Editing a helical minibinder against an HxlR family regulator

The binder covered a largely helical, mostly hydrophobic surface of its target, an HxlR family transcriptional regulator from Bacillales. Aromatic and aliphatic side chains made up the middle of this surface, with polar and charged ones around the rim. The binder was a 71-residue miniprotein with three helices.

Target sequence: MSKLNTGINIFMSVVGGKWKCLILYFLNLQPRRTKDFYTLMPTITQKVLTEQLKQLEEAGLVKREVYKEIPPKVEYSLTKLGLTFVPVLNTMCDWGNSYAVTQDIETNDNYCCHDKTT

Starting binder: SSLAEMLKGEPLDEEVLALFEEMLSFVEEARRILKAPGEGSPETRRFIEKFERLIEQLREAIAYIRAELAS

The two are predicted to dock like this:
Amino acid sequence: MSKLNTGINIFMSVVGGKWKCLILYFLNLQPRRTKDFYTLMPTITQKVLTEQLKQLEEAGLVKREVYKEIPPKVEYSLTKLGLTFVPVLNTMCDWGNSYAVTQDIETNDNYCCHDKTT
Amino acid sequence: SSLAEMLKGEPLDEEVLALFEEMLSFVEEARRILKAPGEGSPETRRFIEKFERLIEQLREAIAYIRAELAS
Repeated sequence: MSKLNTGINIFMSVVGGKWKCLILYFLNLQPRRTKDFYTLMPTITQKVLTEQLKQLEEAGLVKREVYKEIPPKVEYSLTKLGLTFVPVLNTMCDWGNSYAVTQDIETNDNYCCHDKTT
Repeated sequence: SSLAEMLKGEPLDEEVLALFEEMLSFVEEARRILKAPGEGSPETRRFIEKFERLIEQLREAIAYIRAELAS
């Protein structure tokens, strides 16, 4: 069984598809630095992650901010447009969590939050 | 509020459209998998209903985006 199984990861493994939906989901939980994504999605390569974040930024779904500190901090977060995907992503995650129970798959819910249910 | 209402006033382009279409494709495939013969638990049927509602919302959002891009 996979060691990093959130509901959204389980959903995407069943139906196919990967990085943009996962990135958007994790950014809805909190702003993230590039290094955080390697823990959340351990099979992603640096090249692919950089390409996905750039495409999401160019589409206006994700914003990249540089904070002046030492060393400089770069954070990614969702834009208002990016938030339009959240209801879809939450439903995918809920299904994946339910599916995991039926398949006796361990989940790591450290970053899985469903407090936005309106 | 519906997905289409959340999109009003937002900057839209072909890449946003493509991602919504990709999400629709994922959800339609999930629904197809859940409707496969021999998978009729009450919990599964509840998720089929959720995915059907979501498909409707995604189609409405896609229609809205396409109309905005055409204008």

At the outset, the binder's first helix lay against target Thr84 and Pro87, its second ran from Phe85 across Cys21 to Phe11, and its third covered Val88, Thr91 and Trp95. Each round tested an edit on the baseline, meaning the best design up to that point. All structures and effects described here are predictions from a structural model, plausible but never verified by experiment.

The first round tried F26M in the binder's second helix, and predicted affinity fell sharply. Phe26 had rested against target Gly17 and Cys21, whereas the variant could not be placed reliably on the target. Glycine leaves the backbone exposed, and a flat ring probably covered that patch better than a flexible methionine could.

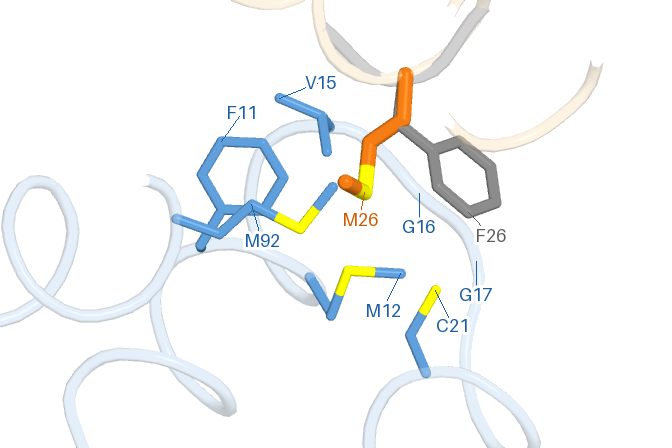
F26M overlaid on the baseline pose near target Gly17 and Cys21, with the old side chain gray, the new one orange and target residues blue. Only one of the repeated predictions is pictured each time, with dashes for its possible hydrogen bonds; the description keeps to bonds found in a majority of the models.

E29R, further along the same helix, had a strongly negative predicted effect. Glu29 had leaned on target Val15, and no dependable complex emerged with arginine. That nonpolar contact does not explain why a longer side chain of opposite charge cost so much.

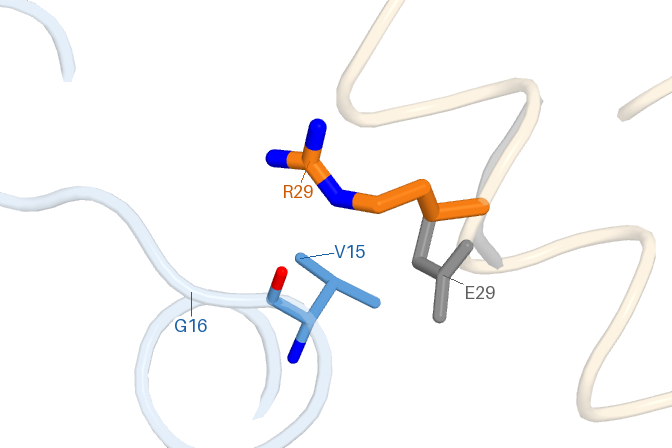
E29R on the baseline pose, beside target Val15 and Gly16.

Round three made the edit A30I, which was predicted to diminish binding. Ala30 had touched target Phe11, but the isoleucine variant's position was uncertain. The larger, branched side chain may have been awkward to accommodate as the starting design sat on the target.

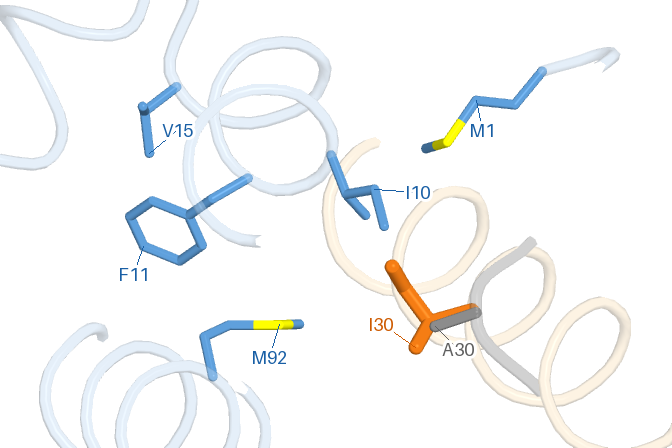
A30I with target Ile10, Phe11, Val15 and Met92.

With E10K, in the loop after the binder's first helix, predicted affinity dropped steeply. Glu10 had lain against target Lys80 and Leu81, forming a salt bridge with the former. The variant had no trustworthy binding mode, plausibly because it brought two positive charges together.

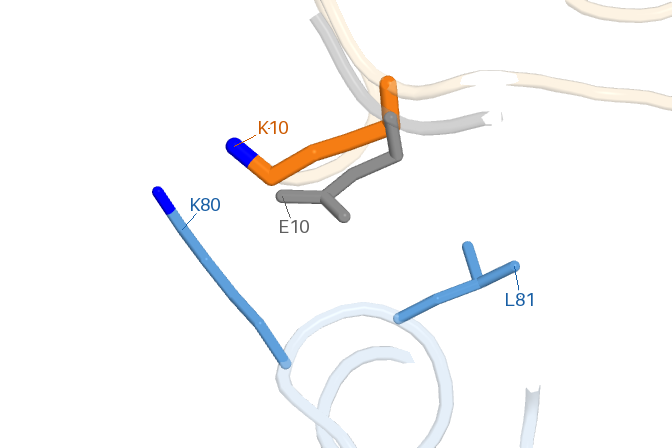
E10K on the baseline pose, next to target Lys80 and Leu81.

Next came E43M in the third helix, predicted to diminish binding greatly. Glu43 had made a hydrogen bond to target Ser98, and the methionine version did not dock convincingly. A thioether is a poor substitute for a carboxylate as an acceptor, so the starting design may have relied on that polar link.

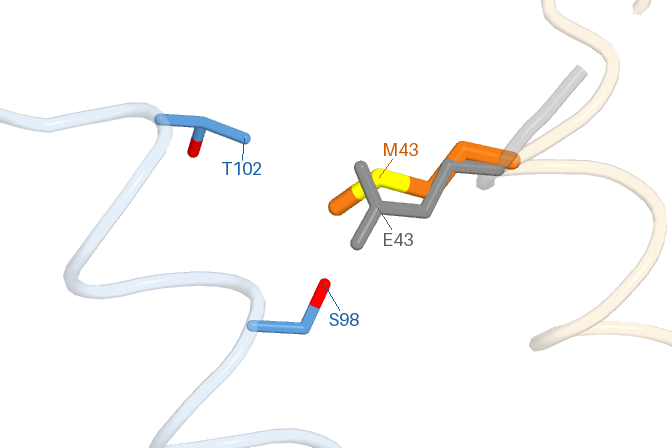
E43M on the baseline pose, near target Ser98 and Thr102.

The predicted effect of M6T, in the first helix, was strongly negative. Met6 had contacted target Thr84, while the threonine variant's placement was unresolved. Threonine branches close to the backbone and is less comfortable in helices, so it may have disturbed the binder's own structure.

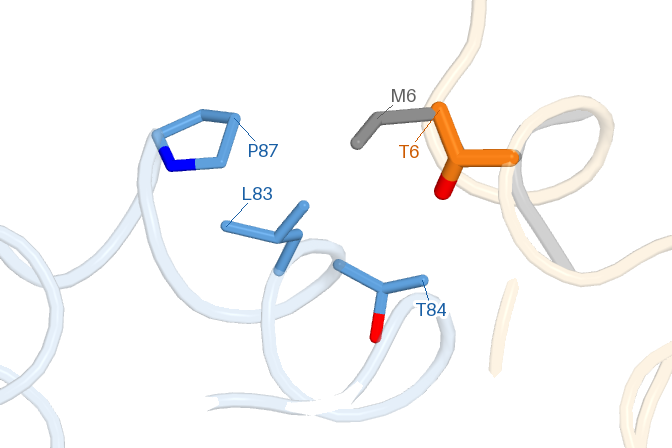
M6T on the baseline pose, with target Leu83, Thr84 and Pro87.

Round seven tested F26K, and predicted affinity fell a long way. No reliable arrangement replaced the one with the ring against target Gly17 and Cys21. Lysine would have brought charge into a nonpolar patch, but since uncharged methionine had also fared poorly, the missing ring was the likelier common cause.

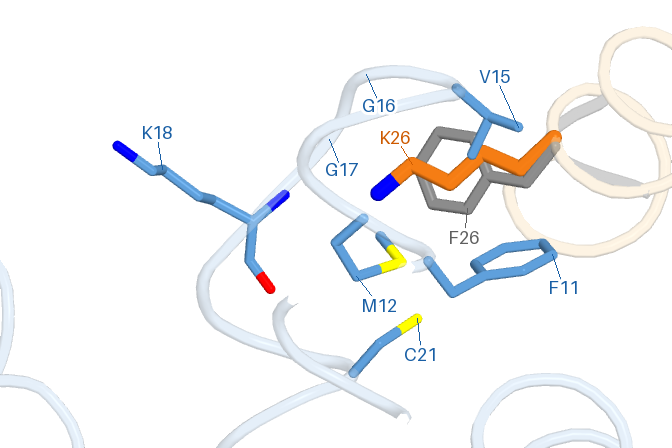
F26K on the baseline pose, among target Phe11, Val15, Gly17, Lys18 and Cys21.

V16F, near the start of the second helix, was predicted to diminish binding severely. Val16 had only grazed target Ala59, Leu61, Leu81 and Phe85, and the variant found no clear seat. Light contact need not mean spare room, and the ring may have been too bulky among those neighbors.

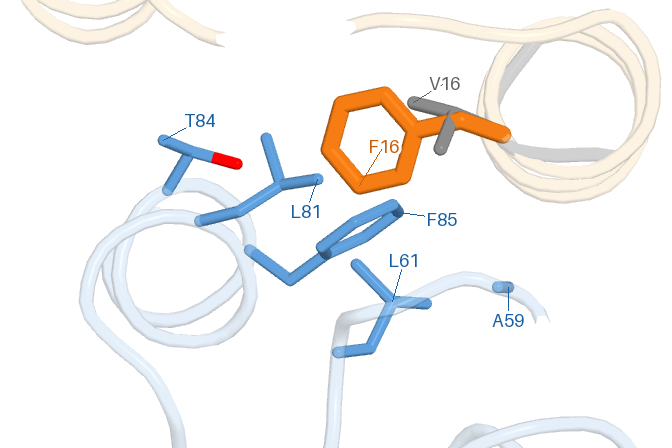
V16F on the baseline pose, facing target Ala59, Leu61, Leu81 and Phe85.

In round nine, the loop edit D13S raised predicted affinity sharply and became the baseline. Both aspartate and serine merely brushed target Ala59. The gains lay elsewhere, as binder Phe26 picked up target Phe11 and Gly16, and binder Ala30 reached Trp95. Removing a negative charge near target Glu58 may have let the second helix settle differently, though the local contacts do not establish that.

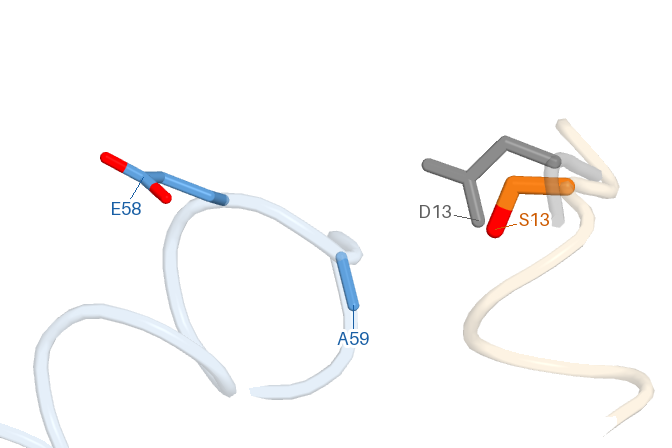
D13S beside target Glu58 and Ala59.

On this new baseline, L58R in the third helix had a large negative predicted effect. Leu58 had sat against target Val88, and the arginine variant could not be positioned with confidence. Burying a charged group against valine would be costly, which probably accounted for the loss.

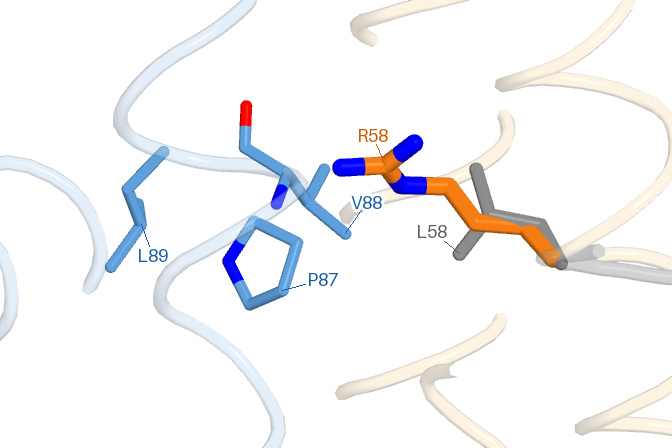
L58R on the baseline pose, near target Pro87, Val88 and Leu89.

E10K was then tried with Ser13 in place, and predicted affinity fell steeply. Glu10 had still been touching target Leu81 and pairing with Lys80, and lysine again left the complex ill defined. Getting this result in both backgrounds supported the idea of charge repulsion.

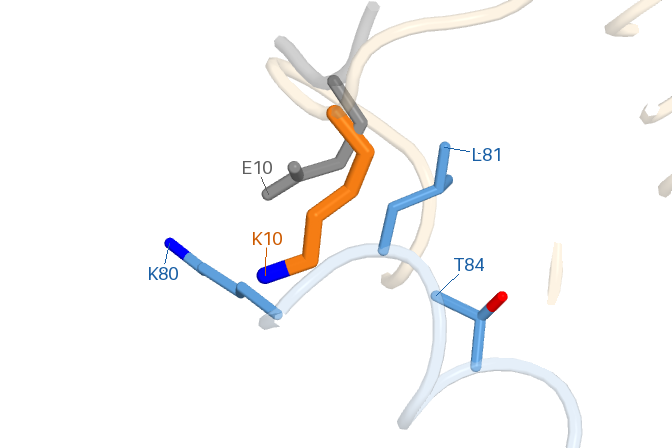
E10K on the Ser13 baseline pose, with target Lys80, Leu81 and Thr84.

Round twelve tried E10H. Predicted affinity was essentially unchanged, and Glu10 was retained. Histidine stayed against target Lys80 and Leu81 but formed no salt bridge. The bridge therefore seemed dispensable: a mostly neutral residue could serve here, and lysine's positive charge was the more likely problem in the earlier rounds.

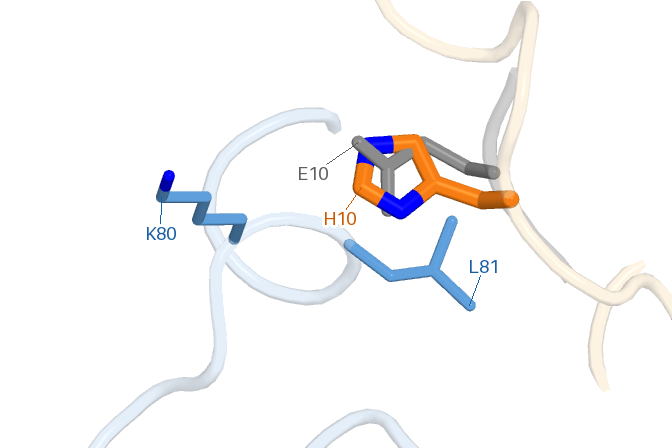
E10H next to target Lys80 and Leu81.

For E22H, in the second helix, the predicted effect was negative. Histidine still touched target Lys18 but lacked the salt bridge that Glu22 had made with it. Binder Leu19 gained target Lys20, and Phe26 gained Met12 while losing Gly16 and Gly17. Binder Ala30 also came away from target Trp95. This shift along the helix may have mattered more than the ion pair itself.

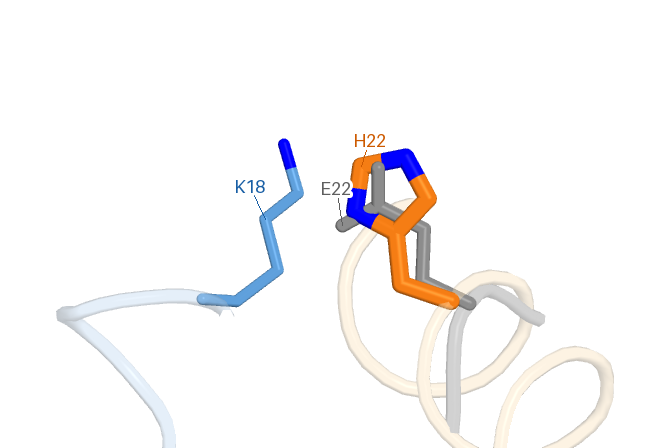
E22H beside target Lys18.

Round fourteen applied A30I to the Ser13 baseline. It was predicted to boost binding and was carried forward. Ala30 had contacted target Phe11 and Trp95, with a backbone hydrogen bond to the latter. Ile30 gave up that bond but kept both neighbors and added Val14 and Val15. Binder Leu3 gained target Val88, and Phe26 gained Met12 and Val15 while releasing Gly16. Binder Glu22 lost its contact and salt bridge with target Lys18.

Better hydrophobic packing apparently outweighed the lost polar interactions. The same edit had been unfavorable in round three, when the binder differed only in having Asp13, so the serine may have allowed a fit with room for a larger residue.

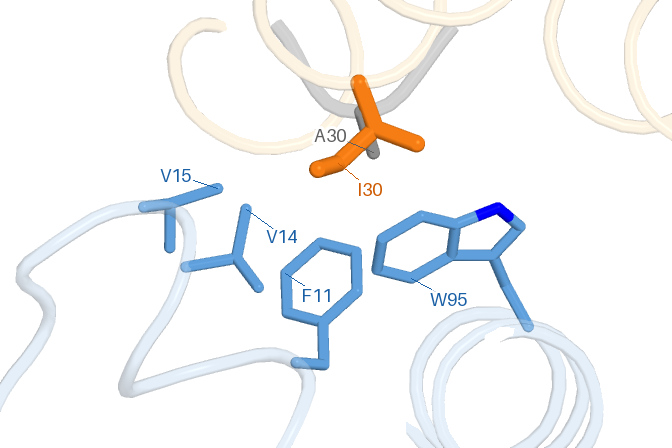
A30I among target Phe11, Val14, Val15 and Trp95.

I30E followed, and predicted affinity dropped heavily. Ile30 had been nestled among target Phe11, Val14, Val15 and Trp95, whereas the glutamate variant's docking was doubtful. A carboxylate there would presumably have had to shed water with no opposite charge to compensate.

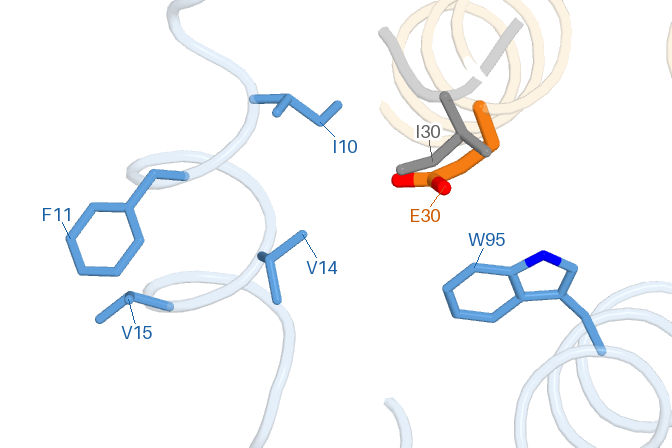
I30E with target Ile10, Phe11, Val14, Val15 and Trp95.

The edit F20K, also in the second helix, was predicted to diminish binding substantially. Phe20 had lain against target Thr84 and Phe85, and lysine produced no credible bound arrangement. The swap removed contact between aromatic rings and introduced a charge, and either could have been responsible.

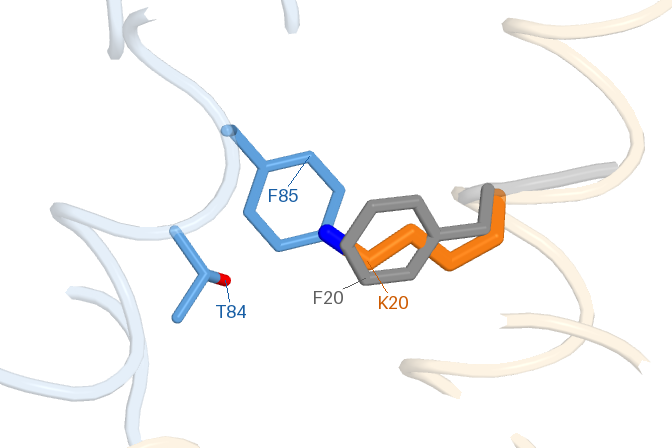
F20K on the baseline pose, against target Thr84 and Phe85.

Round seventeen made F47W in the third helix. The predicted effect was positive, and this design became the baseline. Trp47 kept the contacts Phe47 had with target Asp94, Trp95 and Ser98, and added a hydrogen bond to Ser98. Tryptophan offers both a broad ring and an NH donor, which likely suited this boundary between aromatic and polar surface.

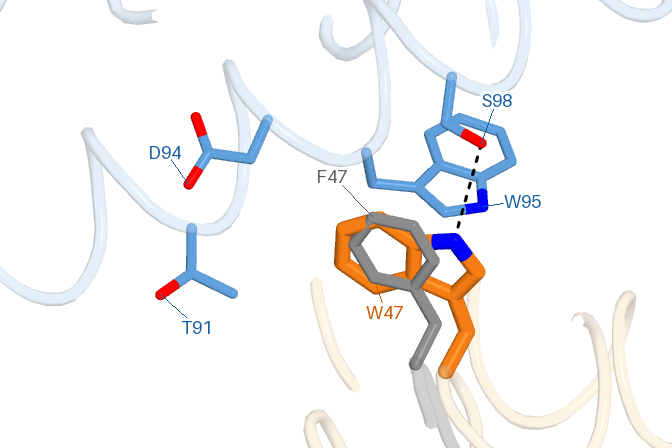
F47W near target Thr91, Asp94, Trp95 and Ser98.

With M6H, predicted affinity stayed about level, so Met6 remained. Methionine had contacted target Thr84 and Pro87, while histidine only skimmed Thr84, and binder Phe20 lost its own contact with that threonine. Close packing here thus seemed optional. The earlier M6T result may have reflected helix distortion or the different baseline it was made on.

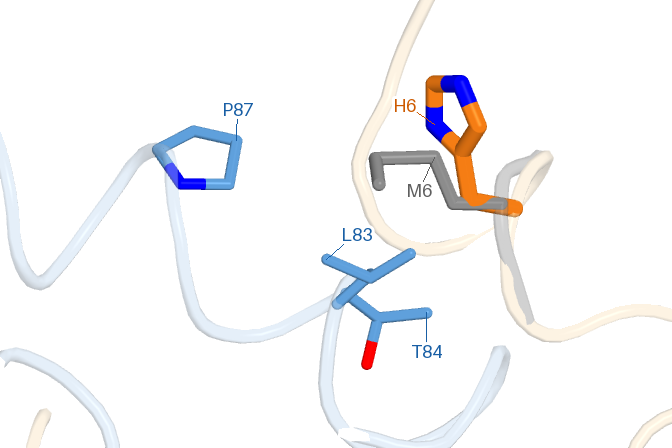
M6H with target Leu83, Thr84 and Pro87.

The predicted effect of I30V was roughly neutral, and the baseline kept Ile30. Valine held on to target Phe11 and Trp95 but no longer reached Val14 or Val15. Those outer contacts were evidently not essential, suggesting that a branched hydrophobic side chain against the aromatic pair was enough.

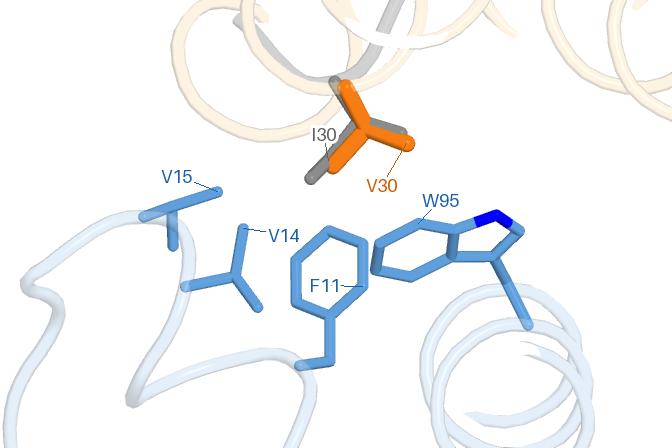
I30V among target Phe11, Val14, Val15 and Trp95.

The best design overall was the one from round seventeen, carrying D13S, A30I and F47W. Its interface was modelled with confidence, and its predicted affinity was far above that of the starting binder.

Final binder: SSLAEMLKGEPLSEEVLALFEEMLSFVEEIRRILKAPGEGSPETRRWIEKFERLIEQLREAIAYIRAELAS

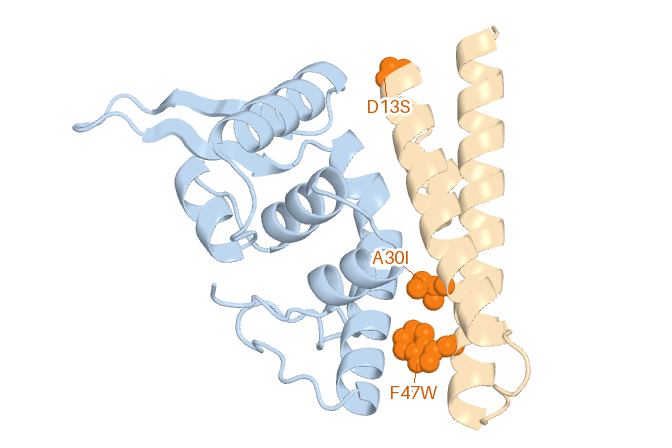
The final complex, with the target pale blue, the binder pale orange and the side chains that differ from the start shown as orange spheres.

For this target, the predictions favor a continuous nonpolar face on the binder. That means phenylalanine at position 26 over target Gly17 and Cys21, phenylalanine at 20 against Phe85, and leucine at 58 against Val88. Position 30 suits isoleucine or valine against target Phe11 and Trp95, although isoleucine helped only with Ser13 present. Binder Leu3, Leu7, Leu19, Met23, Phe51 and Leu54 also lined the modelled interface, but were never varied.

Around the rim, the predictions favor serine over aspartate at binder position 13, and tryptophan at 47, where it can both pack on target Trp95 and hydrogen bond to Ser98. Position 10 accepts glutamate or histidine, and position 6 methionine or histidine. The glutamates at 22, 29 and 43 did better than the single alternative tried for each.

The predictions argue against charged residues at binder positions 20, 26, 30 and 58, a flexible chain in place of the ring at 26, and lysine facing target Lys80. A bulky ring at 16 and threonine at 6 were also unfavorable, though both were tested only on the starting design. As A30I showed, an edit's predicted effect can reverse after a change elsewhere in the binder.